Researcher: The target is a DNA polymerase beta domain protein region from Thermoprotei: MVDSRLKLLREWKKVVQVFASIVKMLYPESEVYLFGGAAEKRLTVLSDIDVMVVLRERVTPEKRVEVIARIWETLEKAGIPPYYPLEIHVVDPKTLEEYKRRGAKLIKLA

The starting binder is a nanobody, numbered sequentially along its chain: EVQLVESGGGVVQPGGSLRLSCVASRITFRLPLVAWYRQTPGNQRDWLATITSRDSIKYADSVKGRFTVSRDNAKNTVYLQMNSLRPEDTALYYCRDRARHYWGQGTLVTVSS

The two are predicted to dock like this:
């Protein structure tokens, strides 16, 4: 497969739904959003797909790493390649409000 | 604040070897999240290798058999051993922890006689 990044991006909507389902399974009180280029309909072959997980607690750097690792382990078990161009941001509600205040387009996935 | 620092780049002749390092400065990495990429001017970043969640290593076909990923958990370091280097391997090399959304500055490898 010579152009694997383009093929990965063709299925991105399905991957995002799998991602959202996995996050809600692991963190039932979380909120999940799509943002960035995918949410603004400007994906290119160079794009990562930006997704946001909003936890109901303070997010330390150590917690963020643990959450992202747990999500990726579960995504891999669900068949998502470990190199899939998905960029996972884990934030608290204060940070979500900062994104909203700055006018970021957020599409709620769950 | 956690940062990944790439090092070990330099100039080598074709057929030579280099070992790149990726060091986490403050927090033990989750090693299944670490991947190596490279970029030439005007091109996208190419994926090279990933440590999987099952602690195996998956390589891109272009480097399989020549590049080897290893780790040293005590030093919070992942290595990329590059053997049989070719001029086409000239690039800026990055490591990325999938828990972070930043790219570092990278480390430059030049393969030239």

Where do they meet?

Modeller: All structures and binding outcomes here are predictions, not measurements. The site spans a helical face of the target from V65 to E76, the P82 to Y84 loop, the strand from L86 onward, and D48. The nanobody reaches it with all three CDR loops and some framework. The starting design is our first reference.

Researcher: What happens with S to E at position 53 and R to E at position 98?

Modeller: Predicted binding is reduced, and the variant has no reliable placement. Binder S53, in CDR2, hydrogen-bonds to target E76. Binder R98, in CDR3, lies against target W72 and hydrogen-bonds to the backbone of P82, Y84 and L86. Glutamates plausibly clash in charge with the acidic helix and cannot donate those bonds.

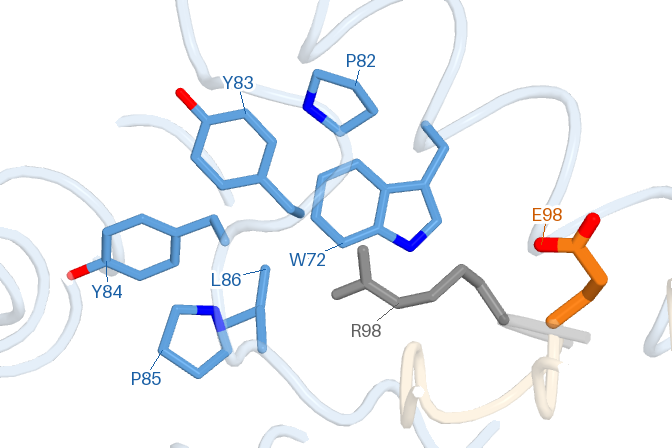
R to E at binder position 98 near target W72 and P82 to L86, with the old side chain gray, the new one orange and target residues blue. These views use one predicted model apiece and draw its polar contacts as dashes; the text follows the consensus of the predictions, so the two can differ.

Researcher: And R to N at both positions 30 and 98?

Modeller: That is computed to be unfavorable, with an uncertain pose. Binder R30, in CDR1, rests on target V65. Asparagine can donate hydrogen bonds, but at 98 it is probably too short to reach arginine's partners.

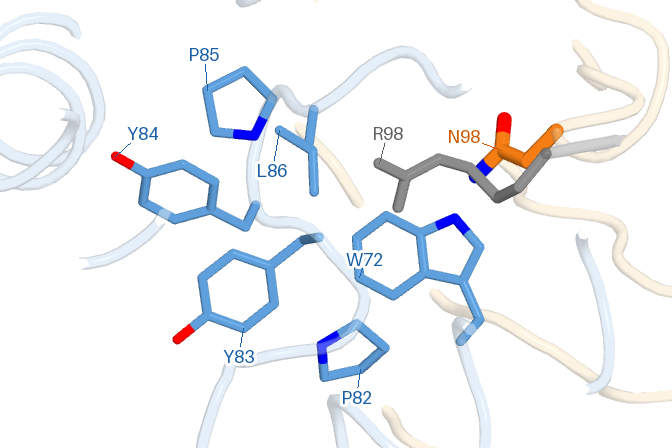
R to N at binder position 98, with target W72 and P82 to L86.

Researcher: What about P to R at position 32 with A to V at position 99?

Modeller: A predicted loss, with no dependable pose. Binder P32, in CDR1, has no steady contact, while A99, in CDR3, nestles against target V65 and I68. Branched valine may crowd that spot, though the arginine could also be responsible.

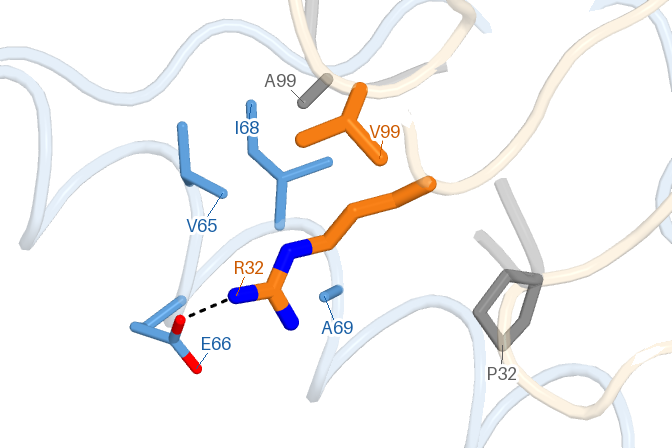
A to V at 99 and P to R at 32, with target V65, E66, I68 and A69.

Researcher: How do K to R at position 58 and R to H at position 98 fare?

Modeller: Predicted binding is reduced, and the placement is unclear. Binder K58, in CDR2, only grazes target Y83, and arginine preserves its charge. I suspect histidine more, since it is shorter than R98 and mostly neutral.

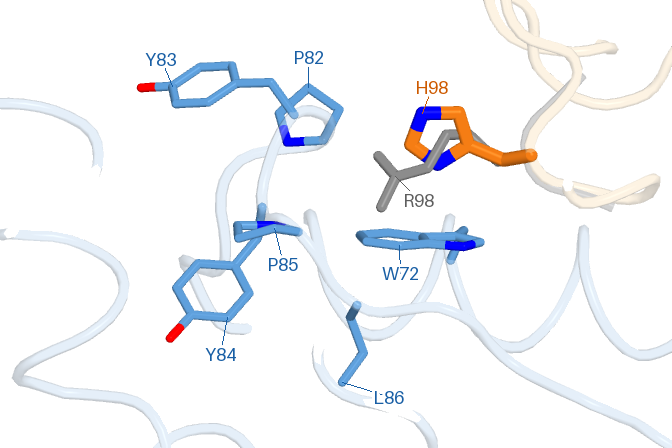
R to H at binder position 98, with target W72 and P82 to L86.

Researcher: Take R to I at position 30 and T to E at position 50.

Modeller: The pair is computed to be unfavorable, with no convincing pose. Isoleucine could in principle suit target V65. Binder T50, in CDR2, skims target P82 and Y83, where glutamate might bury a charge without a partner.

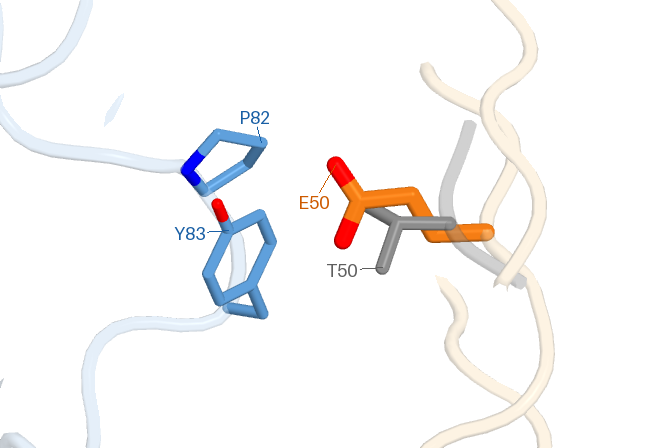
T to E at 50, with the variant overlaid on the earlier pose beside target P82 and Y83.

Researcher: And R to I at position 30 with A to L at position 99?

Modeller: This gives a predicted loss and an unresolved pose. Leucine may be too large for alanine's place against target V65 and I68, but isoleucine at 30 appears in both this variant and the previous one, so it remains a suspect.

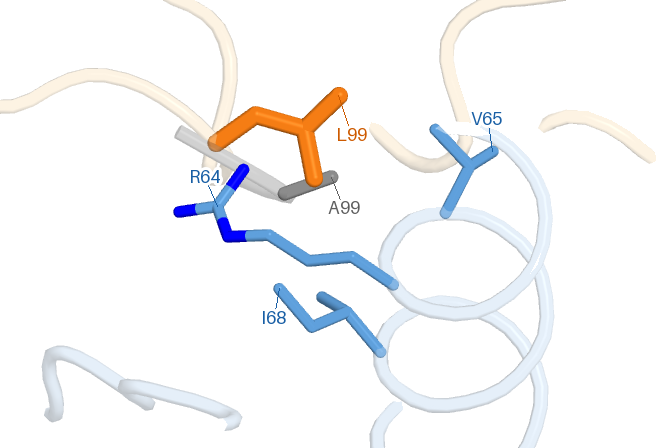
A to L at binder position 99, with target R64, V65 and I68.

Researcher: What comes of L to R at position 33 and R to I at position 98?

Modeller: Predicted binding is reduced, without a trustworthy pose. Binder L33, in CDR1, covers target A69 and W72, a nonpolar patch that probably dislikes charge. Isoleucine also lacks the hydrogen-bond donors of R98.

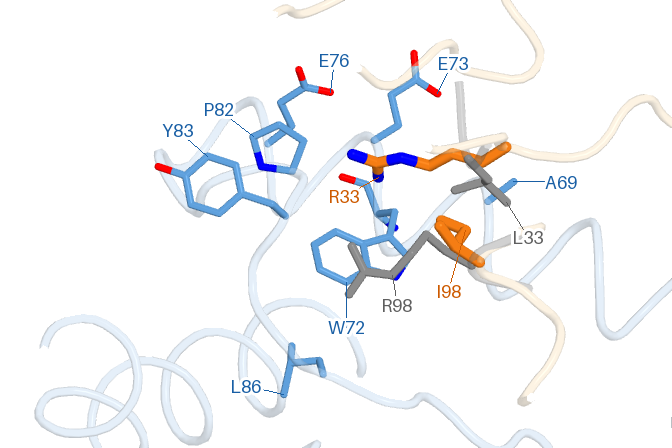
R to I at 98 and L to R at 33, with target A69, W72, E73, E76, P82, Y83 and L86.

Researcher: How about P to L at position 32 and T to F at position 52?

Modeller: A large predicted gain, making this the reference. Binder L32 reaches target V65 and E66. In CDR2, where T52 only brushes the target, F52 settles against W72, E73, E76 and P82. The pose shifts: binder W47 meets P82, K58 meets E76 and S53 hydrogen-bonds to E73, while R96 loses its salt bridge to E87. Both mutations plausibly help by burying more nonpolar surface, but their shares cannot be separated.

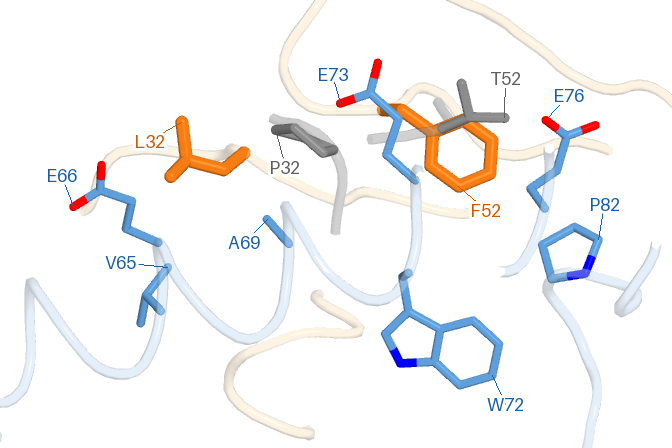
T to F at 52 and P to L at 32, with the old binder overlaid on the new pose by target V65, E66, A69, W72, E73, E76 and P82.

Researcher: What about A to M at position 99 and R to Y at position 100?

Modeller: Predicted binding is greatly reduced. In CDR3, M99 keeps alanine's partners, and Y100 trades target V65 for a hydrogen bond to R64. The pose moves, giving binder R96 salt bridges to D48 and E87 but pulling L33 off A69 and W72, and T50 off P82. The new polar contacts apparently do not repay the lost packing.

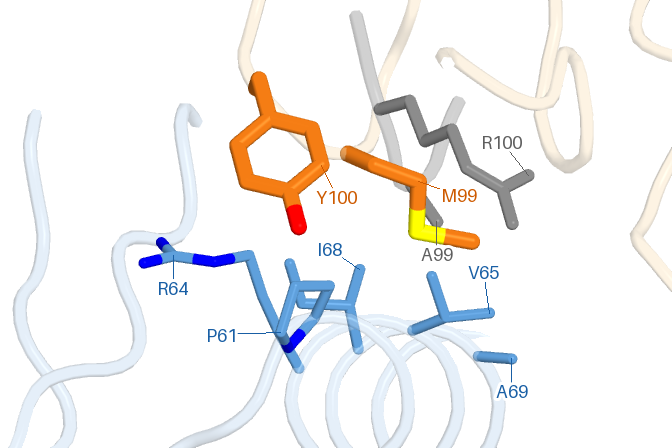
A to M at 99 and R to Y at 100, with target P61, R64, V65, I68 and A69.

Researcher: And F to N at position 52 with R to L at position 100?

Modeller: That is computed to be strongly unfavorable. Binder N52 only grazes target E76, and L100 loses hold of V65. Binder W47 leaves P82 and K58 loses its salt bridge to E76, although new contacts appear elsewhere. This suggests that the ring at 52 supports its neighbors too.

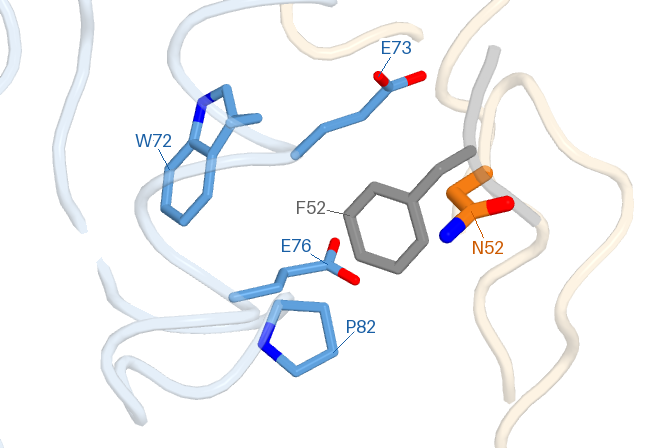
F to N at binder position 52, with target W72, E73, E76 and P82.

Researcher: What do L to D at position 32 and S to F at position 56 do?

Modeller: They bring a large predicted loss, with no reliable pose. Aspartate would put negative charge by target E66 and give up leucine's cover of V65. Binder S56, in CDR2, only skims E73, so the effect of bulk there is unclear.

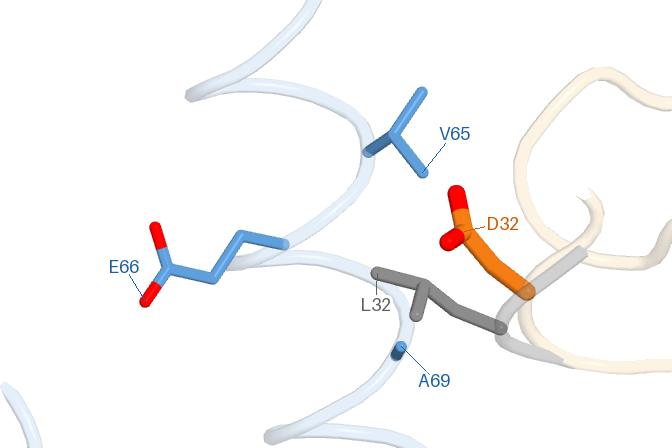
L to D at 32, with the variant overlaid on the earlier pose beside target V65, E66 and A69.

Researcher: Consider L to W at position 33 and R to I at position 54.

Modeller: Predicted binding is sharply reduced, and the pose is uncertain. Tryptophan may overfill the space by target A69 and W72. In CDR2, isoleucine removes the polar group that R54 holds near target E73.

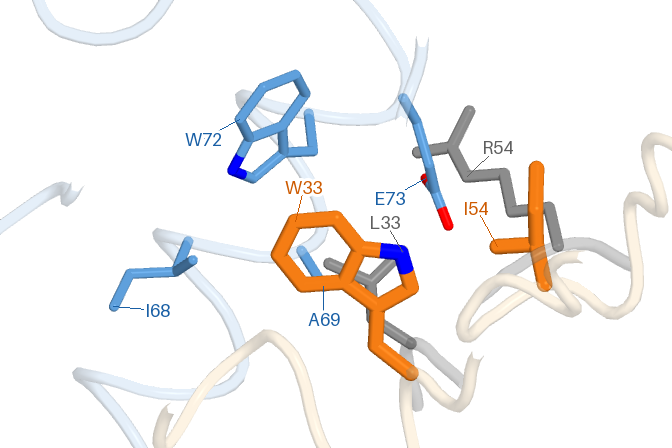
L to W at 33 and R to I at 54, with target I68, A69, W72 and E73.

Researcher: And L to G at position 33 with T to N at position 50?

Modeller: The variant is computed to be very unfavorable and has no settled placement. Glycine would leave target A69 and W72 uncovered and may loosen CDR1. Asparagine lacks the methyl group of T50, which lies against target P82 in the reference.

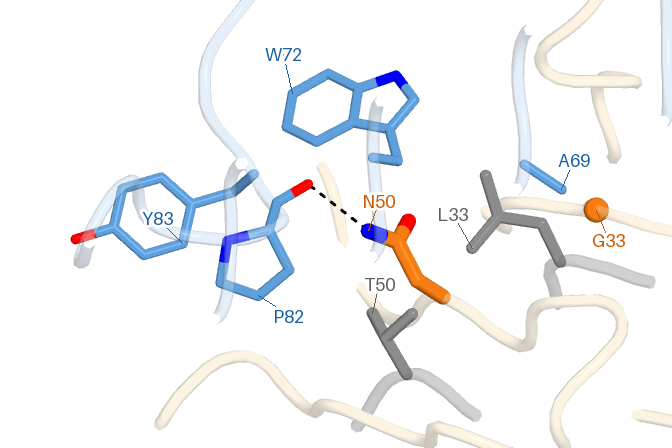
T to N at 50 and L to G at 33, with target A69, W72, P82 and Y83.

Researcher: What about R to H at position 54 and A to Q at position 99?

Modeller: A large predicted loss. Binder H54 makes only glancing contact with target E73, while Q99 stays against V65 and I68. Burying a polar amide there may be costly, but the contacts hardly explain so large a drop.

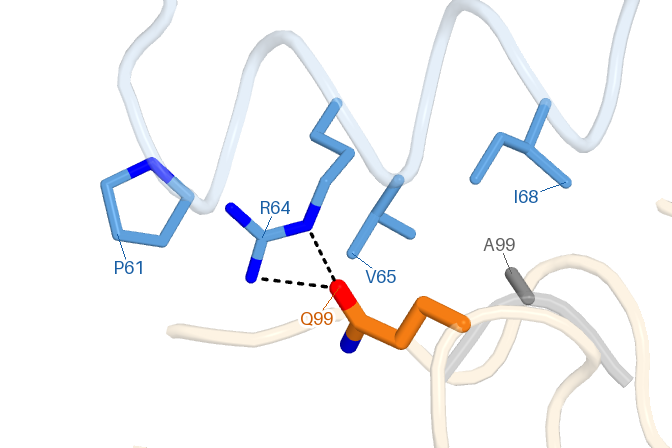
A to Q at binder position 99, with target P61, R64, V65 and I68.

Researcher: How do L to F at position 32 and R to Y at position 54 do?

Modeller: Predicted binding is greatly reduced. Binder F32 keeps target V65 and E66 and adds A69, and Y54 still rests on E73. The contacts do not account for this result, so touching more of the target is no guarantee.

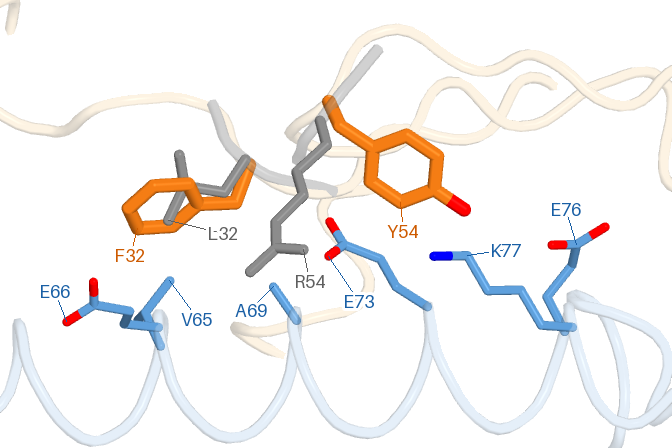
L to F at 32 and R to Y at 54, with target V65, E66, A69, E73, E76 and K77.

Researcher: And L to E at position 32 with R to L at position 98?

Modeller: That is computed to be strongly unfavorable. Binder E32 keeps target V65 but loses the like-charged E66. L98 just brushes I68, giving up W72 and the backbone bonds to P82 and Y84. Binder T50 and F52 both leave P82, and R96 salt bridges to D48 and E87 evidently cannot compensate.

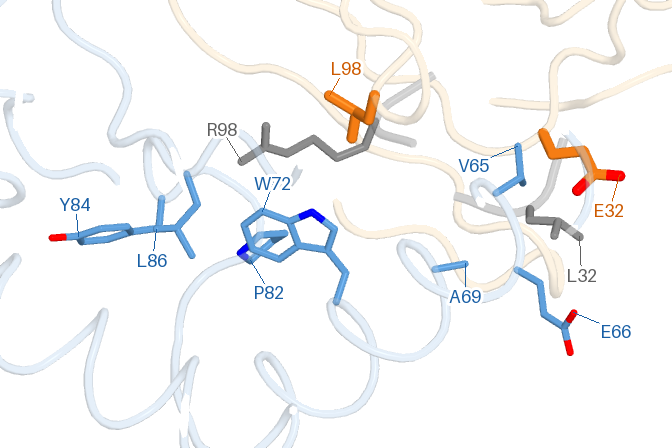
R to L at 98 and L to E at 32, with target V65, E66, A69, W72, P82, Y84 and L86.

Researcher: What about S to N at position 53 and S to G at position 56?

Modeller: Predicted binding is essentially unchanged, so the reference stays. Binder N53 gives up the hydrogen bond to target E73 and grazes A69, while G56 has no steady contact. Neither serine seems essential.

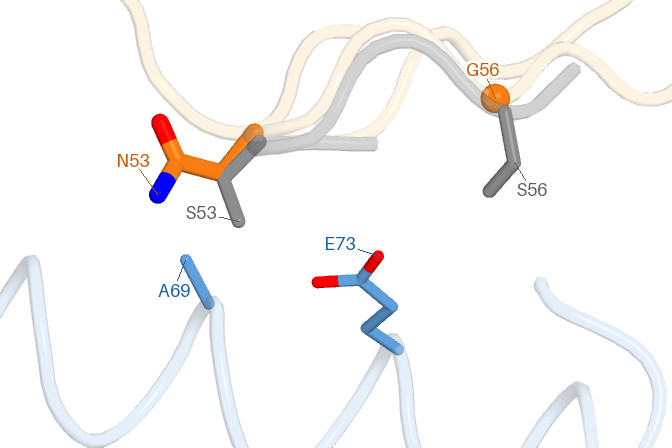
S to N at 53 and S to G at 56, with target A69 and E73.

Researcher: And L to V at position 33 with R to S at position 54?

Modeller: Predicted binding is improved, and this becomes the reference. Binder V33 keeps target A69 but releases W72. S54 takes over from S53 in hydrogen-bonding to E73, and R96 forms a salt bridge with D48. Smaller side chains may let the loops seat more comfortably, though neither mutation is tested alone.

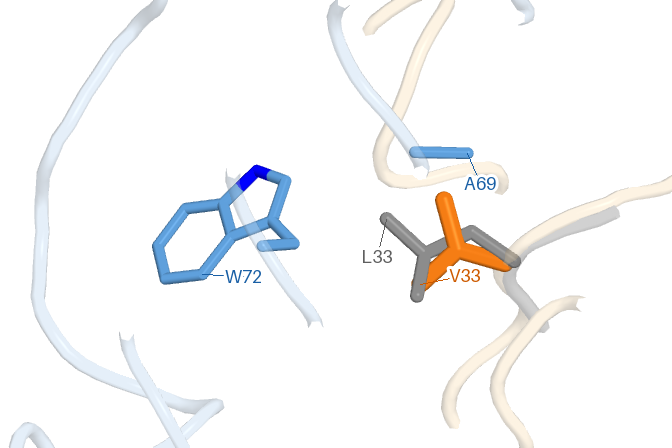
L to V at binder position 33, with target A69 and W72.

Researcher: Which design is best overall?

Modeller: That one, carrying L32, V33, F52 and S54. Its modelled interface is confident, and its predicted binding is far better than at the start: EVQLVESGGGVVQPGGSLRLSCVASRITFRLLVVAWYRQTPGNQRDWLATIFSSDSIKYADSVKGRFTVSRDNAKNTVYLQMNSLRPEDTALYYCRDRARHYWGQGTLVTVSS

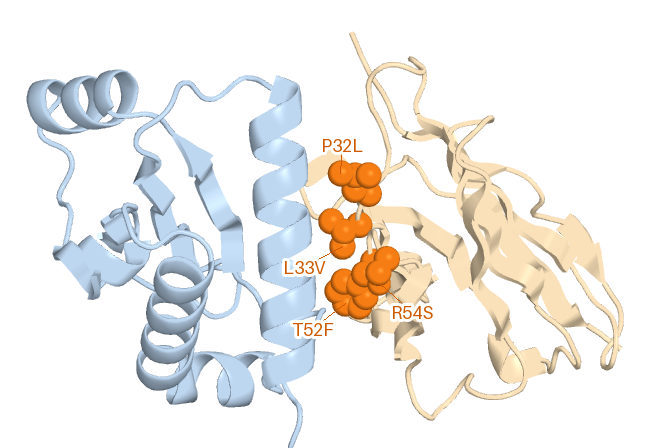
The final complex, with the target pale blue, the binder pale orange and side chains that differ from the start as orange spheres.

Researcher: What does this target want from a binder?

Modeller: The predictions favor well-fitted nonpolar side chains along the target helix: leucine at binder position 32 against V65, E66 and A69, valine at 33 on A69, and alanine at 99 against V65 and I68. They favor phenylalanine at 52, between the helix and P82, with W47 and T50 also meeting that proline.

The favored polar partners are binder R98, lying against W72 and bonding to the backbone of P82 and Y84, a small hydrogen-bond donor at 54 for E73, K58 for E76 and R96 for D48. Binder R100 rests on V65, and H101 bonds to the backbone of I88. Positions 53 and 56 tolerate modest changes.

The predictions argue against replacing R98, enlarging A99, putting charge at 32, making 52 small and polar, or using a charged, very large or absent side chain at 33. Extra salt bridges do not appear to make up for lost packing. Because the mutations come in pairs, each single-position preference remains an inference.